Mutating a nanobody against an ABC transporter ATP binding domain

The target was an ABC transporter ATP binding domain from Actinomycetes, with this sequence: MAALEIRDLHKHYDDFHALDGANLTVPDGSLYGLLGPNGAGKTTLMKAVTGLRHPTSGHISLFGRPYERRLLTQVGALLESPGLWTQLDAVSHLRIHARLRGVPETRIGEVLSLMNLTEVSTRKVAKYSLGMRWRLGIAIALLGRPRLVVLDEPMNGLDPVGIRDMRATLRALTAAGTTVMVSSHQLAEIAHICDHVGVLVAGRTAYEGPLPGLAVDGDLEQGFFRLLEKAGSAVR

The starting binder was a nanobody (VHH) of 116 residues: QVQLVESGGGLVQPGGRLRLSCAASGFIGLALAWQWYRQSPGTERELVAAIYILLDRLDYGDSVKGRFTISRDNAKTTVYLEMNSLKPEDTATYYCSAVYRLREYWGRGTQVTVSS

Here is the predicted structure of the unmutated complex.
Amino acid sequence: MAALEIRDLHKHYDDFHALDGANLTVPDGSLYGLLGPNGAGKTTLMKAVTGLRHPTSGHISLFGRPYERRLLTQVGALLESPGLWTQLDAVSHLRIHARLRGVPETRIGEVLSLMNLTEVSTRKVAKYSLGMRWRLGIAIALLGRPRLVVLDEPMNGLDPVGIRDMRATLRALTAAGTTVMVSSHQLAEIAHICDHVGVLVAGRTAYEGPLPGLAVDGDLEQGFFRLLEKAGSAVR
Amino acid sequence: QVQLVESGGGLVQPGGRLRLSCAASGFIGLALAWQWYRQSPGTERELVAAIYILLDRLDYGDSVKGRFTISRDNAKTTVYLEMNSLKPEDTATYYCSAVYRLREYWGRGTQVTVSS
Repeated sequence: MAALEIRDLHKHYDDFHALDGANLTVPDGSLYGLLGPNGAGKTTLMKAVTGLRHPTSGHISLFGRPYERRLLTQVGALLESPGLWTQLDAVSHLRIHARLRGVPETRIGEVLSLMNLTEVSTRKVAKYSLGMRWRLGIAIALLGRPRLVVLDEPMNGLDPVGIRDMRATLRALTAAGTTVMVSSHQLAEIAHICDHVGVLVAGRTAYEGPLPGLAVDGDLEQGFFRLLEKAGSAVR
Repeated sequence: QVQLVESGGGLVQPGGRLRLSCAASGFIGLALAWQWYRQSPGTERELVAAIYILLDRLDYGDSVKGRFTISRDNAKTTVYLEMNSLKPEDTATYYCSAVYRLREYWGRGTQVTVSS
């Protein structure tokens, strides 16, 4: 069972091919890593999945059904840094978003508890660490009880404690029944937490499968770099 | 200190029933998911049942649907697994787990043996 399937997905901006034949399958309940260098098309792919960009061609399926806008109520997304109003607290953010979505107030307490923000929920976001701001952004994304959560570079800019805490957050989301797709340009981030990985290079899927299958001679890093080299050679 | 303690395991004949309990201590707020897993020697740990509070969803392993029921008490500090129509293949160590404050907690397990 797959939460997300993408087949032969293309996206062009004028002469630039941001996606040039992307294929991936995100198993239901998995923590899926979308790995690739910056500029490989990760954000474009995530925007296509979340309805922020229309693909040029190809197919997306969500929850076993062909893509349609109403399925997006079951998708939570945090693409780029959280855009938070720093003079408000977490409760105010969540209340505003809950009202806009028609979500009961009782949901606010649930997402605060999951993201471990209850005890700081009335502190202004100006006082939050970057990691706390990411957790609030994720809490907002969780208001609609999404079956799939898509996070673009959620560890970028975090210190080592923040990275550890984000890894714990991602694992907790999947343990709480959510399918999670995260992007990263760093293999080490993916290798610590993900069950499956898709590797994008130059807008094209270079590998997809279980994380150990990426390895060359038992070395994940060597496997990743070989995929980067192949893509450079193929462009010649 | 968060701890999960399973109880209620034991020896039962085929067709019998048992009720497992998982008592949590040290929870100040909501546990956002509760699961029962089981494992026989030489096999992988298998999901039996789950309450996904965050998603407002229950889930059951295919082999136990219609026979097992997961539930929780009103105080939400104890989770139960009602096991009916037990079969020899249900013999395993049963583990409780919970998701609380971004961490997954596990009990030590309780043995269930179904044998004639």

The site centered on two helical stretches of the target, one carrying Glu110, Ser113, Leu114 and Met115, the other Thr169, Ala172, Leu173, Ala175 and Ala176. Loops bearing Asn116, Arg145, Arg147 and Gly177 completed this largely nonpolar patch, and all three of the nanobody's binding loops, CDR1 to CDR3, reached it. Numbering ran sequentially along each chain and followed no antibody scheme. All structures and outcomes were computed predictions of the interface, and none was checked by experiment. Each trial modified the running best, initially the starting design.

Trial 1 introduced I28T/D56G, and the design ranked about the same. Binder residue 28 in CDR1 had no lasting contact with the target as either isoleucine or threonine. Asp56 in CDR2 had rested against the target's Arg145, which glycine only grazed. Despite the opposite charges of that pair, the aspartate seemed to contribute little, although its removal was not tested alone. The starting design remained the running best.

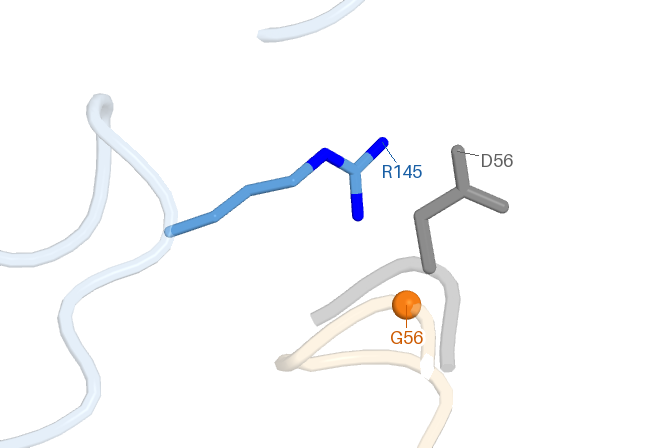
D56G is shown near the target's Arg145, with the old side chain in gray, the new residue in orange and the target in blue. Dashes in these pictures mark polar contacts in a single prediction; the description keeps to bonds found in a majority of the models.

With V99W in trial 2, predicted affinity decreased sharply, and the mutation was dropped. Val99 in CDR3 had sat against the target's Ala172 and Ala175, whereas the tryptophan variant could not be placed reliably. Alanines let a partner approach a helix closely, so there was probably too little room for an indole ring.

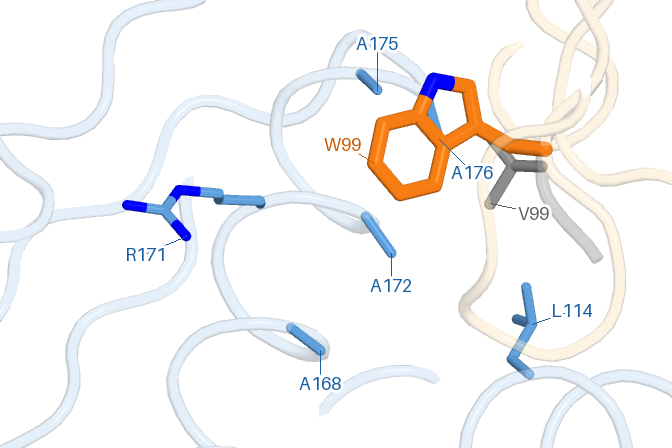
V99W is shown with the target's Leu114, Ala168, Arg171, Ala172, Ala175 and Ala176.

Trial 3 tested E104F, which ranked far worse and was discarded. Glu104 in CDR3 had only brushed the target's Ala175, yet with phenylalanine no dependable binding arrangement emerged. The mutation exchanged a charge for a bulky aromatic ring, but so faint an original contact did not explain so large a loss.

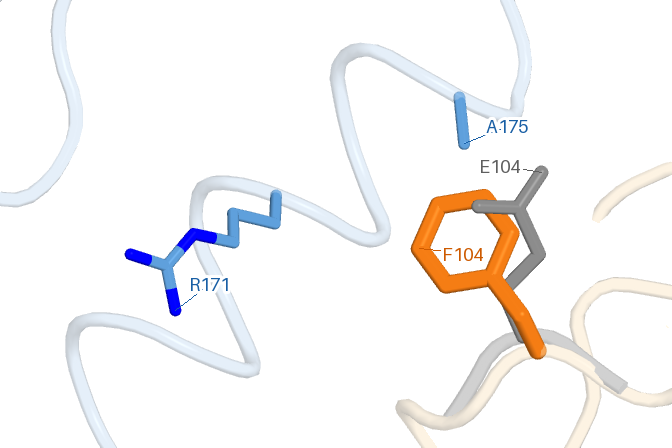
E104F appears beside the target's Arg171 and Ala175.

L30Q, in trial 4, brought a large decrease in predicted affinity and was not kept. Leu30 in CDR1 had leaned on the target's Glu110 and made a backbone hydrogen bond to Ser113. With glutamine, the binder's position became uncertain. Since glutamine offers the same backbone groups, the likelier cause was the replacement of a nonpolar side chain with a polar amide.

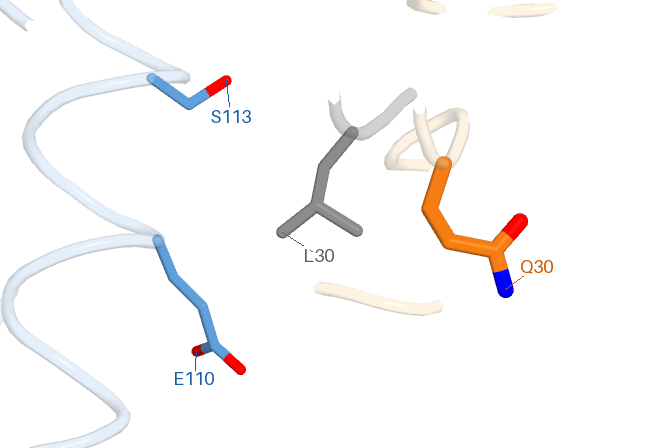
L30Q is drawn with the target's Glu110 and Ser113.

Trial 5 combined I28T/L32M, and predicted affinity increased. Binder residue 28 still made no steady contact. Leu32 in CDR1 had touched the target's Leu114, while Met32 also reached Ala172 and Ala176, spanning both helices. Elsewhere, the binder's Leu102 lost contact with the target's Asn116. The longer, flexible methionine was the plausible source of the gain, though it was never tested alone. Both mutations entered the running best.

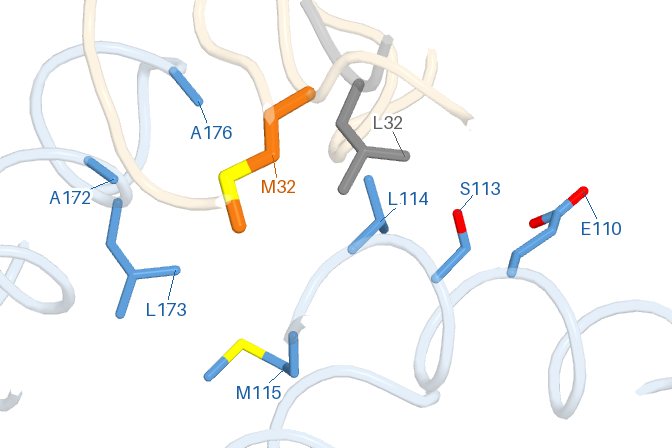
L32M is shown among the target's Glu110, Ser113, Leu114, Met115, Ala172, Leu173 and Ala176.

In trial 6, L30P ranked worse and was set aside. The binder's Leu30 now lay against both Glu110 and Ser113 of the target, with its backbone hydrogen bond to Ser113 intact. Proline kept only a glancing contact with Ser113. Its ring restricts the backbone, removes the amide hydrogen and reaches less far than leucine, any of which could have contributed.

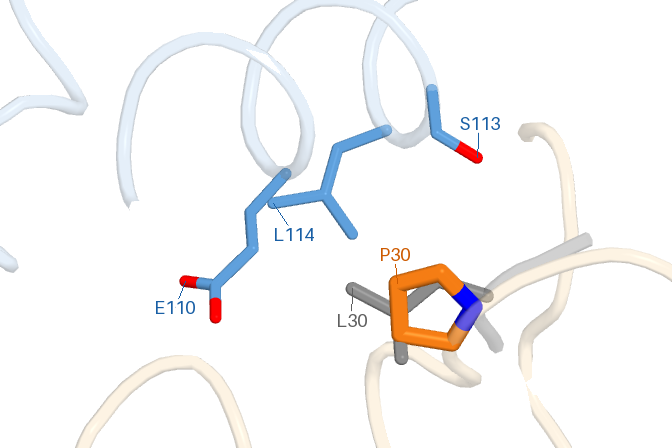
L30P appears with the target's Glu110, Ser113 and Leu114.

Predicted affinity decreased with L30V in trial 7, so leucine stayed. Valine preserved the backbone hydrogen bond to the target's Ser113 but gave up the packing against Glu110 and Ser113. A new contact between the binder's Met32 and the target's Leu173 did not make up for it. This suggested that position 30 needed side-chain reach as well as the hydrogen bond.

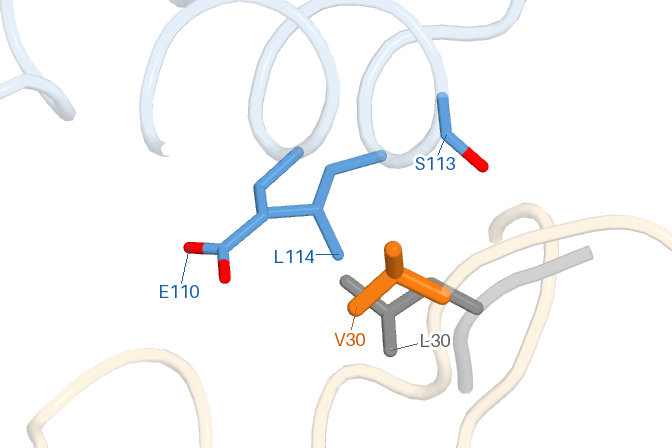
L30V is drawn beside the target's Glu110, Ser113 and Leu114.

Trial 8 paired V99L/L102I in CDR3 and ranked far worse, leaving the running best unchanged. Val99 had contacted the target's Ala172 and Ala175, and Leu102 its Met115, Thr169 and Ala172. The double mutant yielded no trustworthy model of the complex. Both mutations preserved nonpolar character, which pointed to size or branching as the problem, but their effects could not be separated.

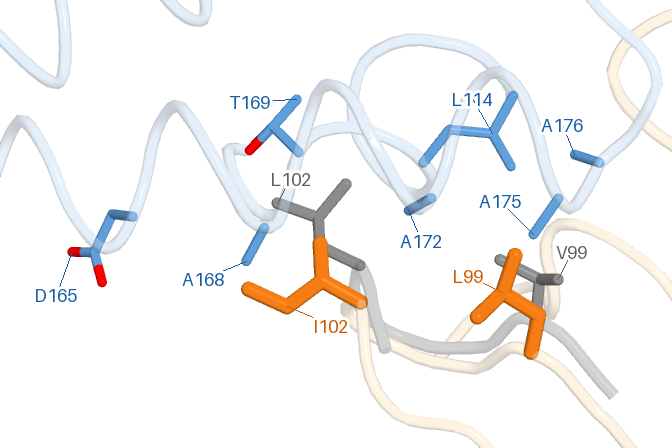
V99L/L102I is shown with the target's Leu114, Asp165, Ala168, Thr169, Ala172, Ala175 and Ala176.

R101S followed in trial 9 and ranked better, becoming part of the running best. Arg101 in CDR3 had formed a salt bridge with the target's Glu119 in the starting design, but by this stage it merely skimmed Asn116, as did serine. The contacts therefore did not explain the gain. Possibly a small polar residue was easier to accommodate than a long, charged one without a steady partner.

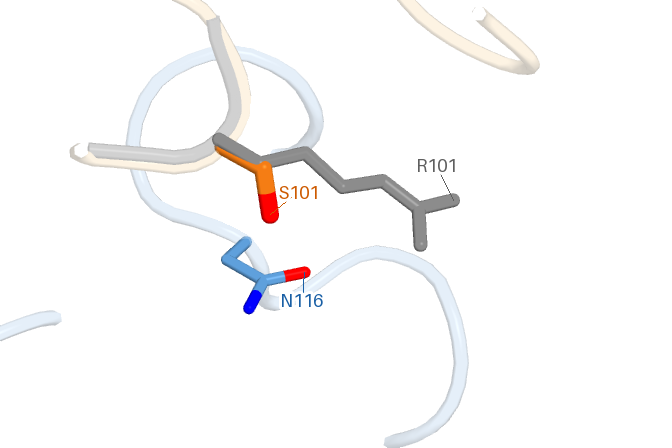
R101S appears next to the target's Asn116.

Trial 10 made Y52R in CDR2, and predicted affinity increased. Tyr52 had lain against the target's Ala176 and Gly177. Arginine kept both contacts and added a hydrogen bond to the backbone of Ala175. Carbonyls at the end of a helix often lack partners, which may have suited this long hydrogen bond donor. Meanwhile, the binder's Gln35 lost its own bond to that backbone, its Leu102 lost contact with the target's Ala172, and its Leu54 gained contacts with the target's Leu114 and Leu173. The benefit may thus have included a wider resettling of the interface. Arg52 was carried forward.

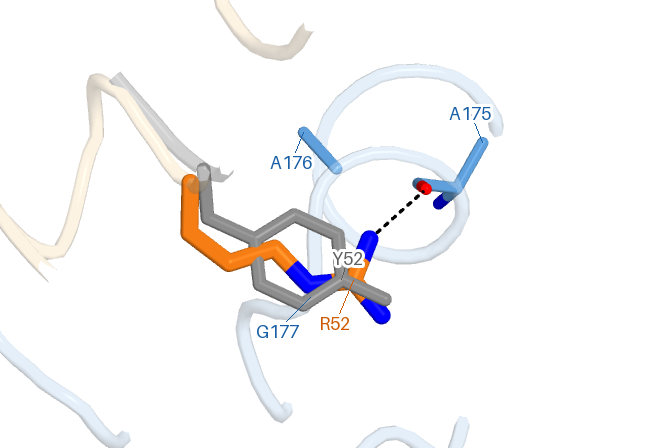
Y52R is drawn with the target's Ala175, Ala176 and Gly177.

I53W, in trial 11, left predicted affinity essentially unchanged and was not adopted. Tryptophan retained this CDR2 position's backbone hydrogen bond to the target's Arg145 and added packing against Glu110 and Leu114. However, the binder's Leu30 traded the target's Leu114 for Ser113, and its Leu54 withdrew from Leu114 and Leu173. The large ring appeared to gain contact at its neighbors' expense.

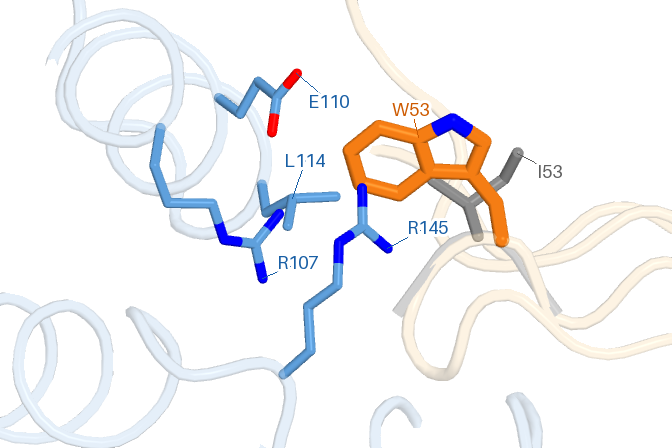
I53W is shown among the target's Arg107, Glu110, Leu114 and Arg145.

With L30I in trial 12, the design ranked about level with the running best, which kept Leu30. Isoleucine maintained the contacts with the target's Glu110 and Leu114 and the backbone hydrogen bond to Ser113, and also packed against that serine. It branches as valine does but matches leucine in size, so sufficient nonpolar bulk seemed to matter more here than exact shape.

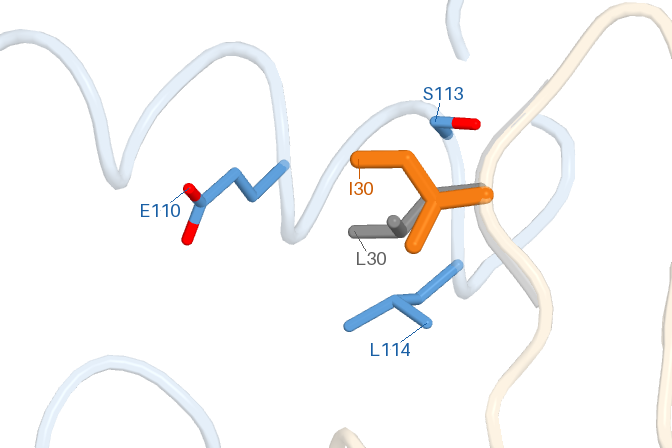
L30I appears beside the target's Glu110, Ser113 and Leu114.

Trial 13 tested E104Q, with no appreciable change in rank, and Glu104 was retained. The glutamate by now rested against the target's Ala175, which glutamine touched only lightly. The binder's Gln35 regained its bond to the Ala175 backbone, its Leu55 met the target's Arg147, and its Leu54 lost the target's Leu173. The negative charge looked dispensable, suggesting that phenylalanine's bulk or hydrophobicity had caused the earlier loss.

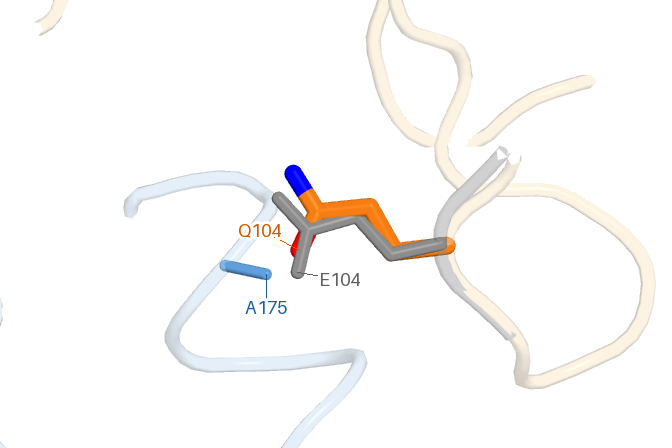
E104Q is drawn next to the target's Ala175.

Trial 14 introduced A31L/D56F, and predicted affinity decreased steeply. Ala31 in CDR1 had grazed the target's Leu114, and Asp56 had met Arg145, but neither replacement held a steady contact. The binder's Leu30 lost its hydrogen bond to Ser113, and its Met32 lost Ala172 and Leu173. New contacts joined the binder's Leu55 and Leu102 to the target's Arg147 and Leu114, respectively, and its Arg57 formed a salt bridge with the target's Asp28. Together these suggested a shifted binder, though neither mutation could be singled out. Neither was kept.

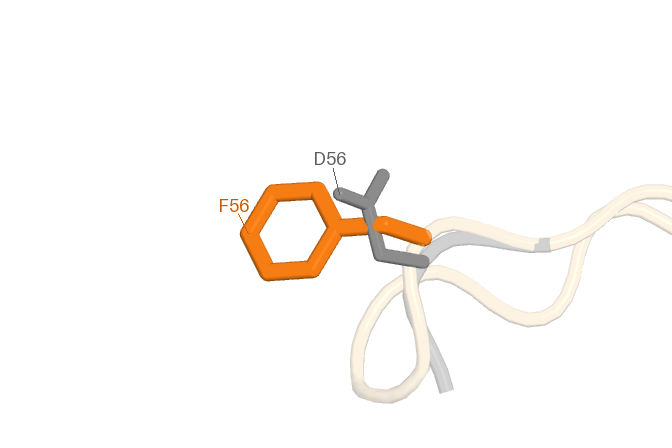
D56F is shown with the old binder laid onto the new pose and no target residue near enough to draw.

The best design overall carried I28T/L32M/Y52R/R101S and ranked far better than the start, with a confidently predicted interface. Its sequence was: QVQLVESGGGLVQPGGRLRLSCAASGFTGLAMAWQWYRQSPGTERELVAAIRILLDRLDYGDSVKGRFTISRDNAKTTVYLEMNSLKPEDTATYYCSAVYSLREYWGRGTQVTVSS

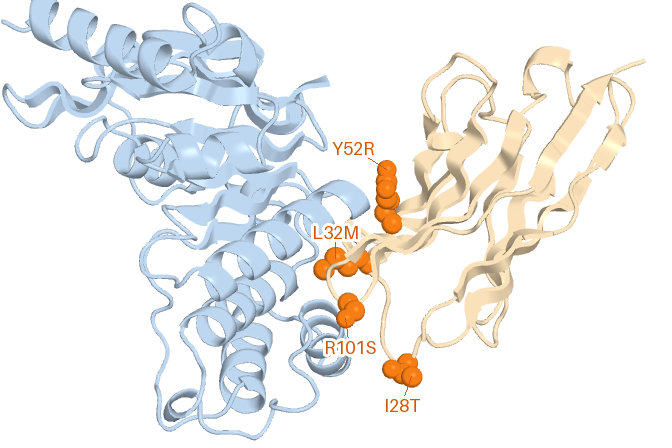
The whole final complex is shown with the target in pale blue, the binder in pale orange and the side chains that differ from the start as orange spheres.

Against this target, the predictions favored closely fitted nonpolar side chains across the two helices, supported by hydrogen bonds involving backbone groups. Binder position 30 did best with leucine or isoleucine against the target's Glu110 and Leu114, while a flexible methionine at 32 linked Leu114 to Ala172, Leu173 and Ala176. In CDR2, arginine was preferred to tyrosine at 52, where it bonded to the target's Ala175 backbone, with Ile53 supplying a backbone bond to Arg145 and Leu54 covering the nonpolar patch. In CDR3, the favored combination was a compact Val99 against the target's alanines, Leu102 against its Met115 and Thr169, and a small Ser101, which hydrogen bonded to Asn116 in the final model. Position 104 accepted glutamate or glutamine.

The predictions argued against glutamine, proline or valine at binder position 30, tryptophan at 99, phenylalanine at 104, and the pairs V99L/L102I and A31L/D56F. Although the site was largely nonpolar, no trial that introduced a large aromatic side chain improved the ranking.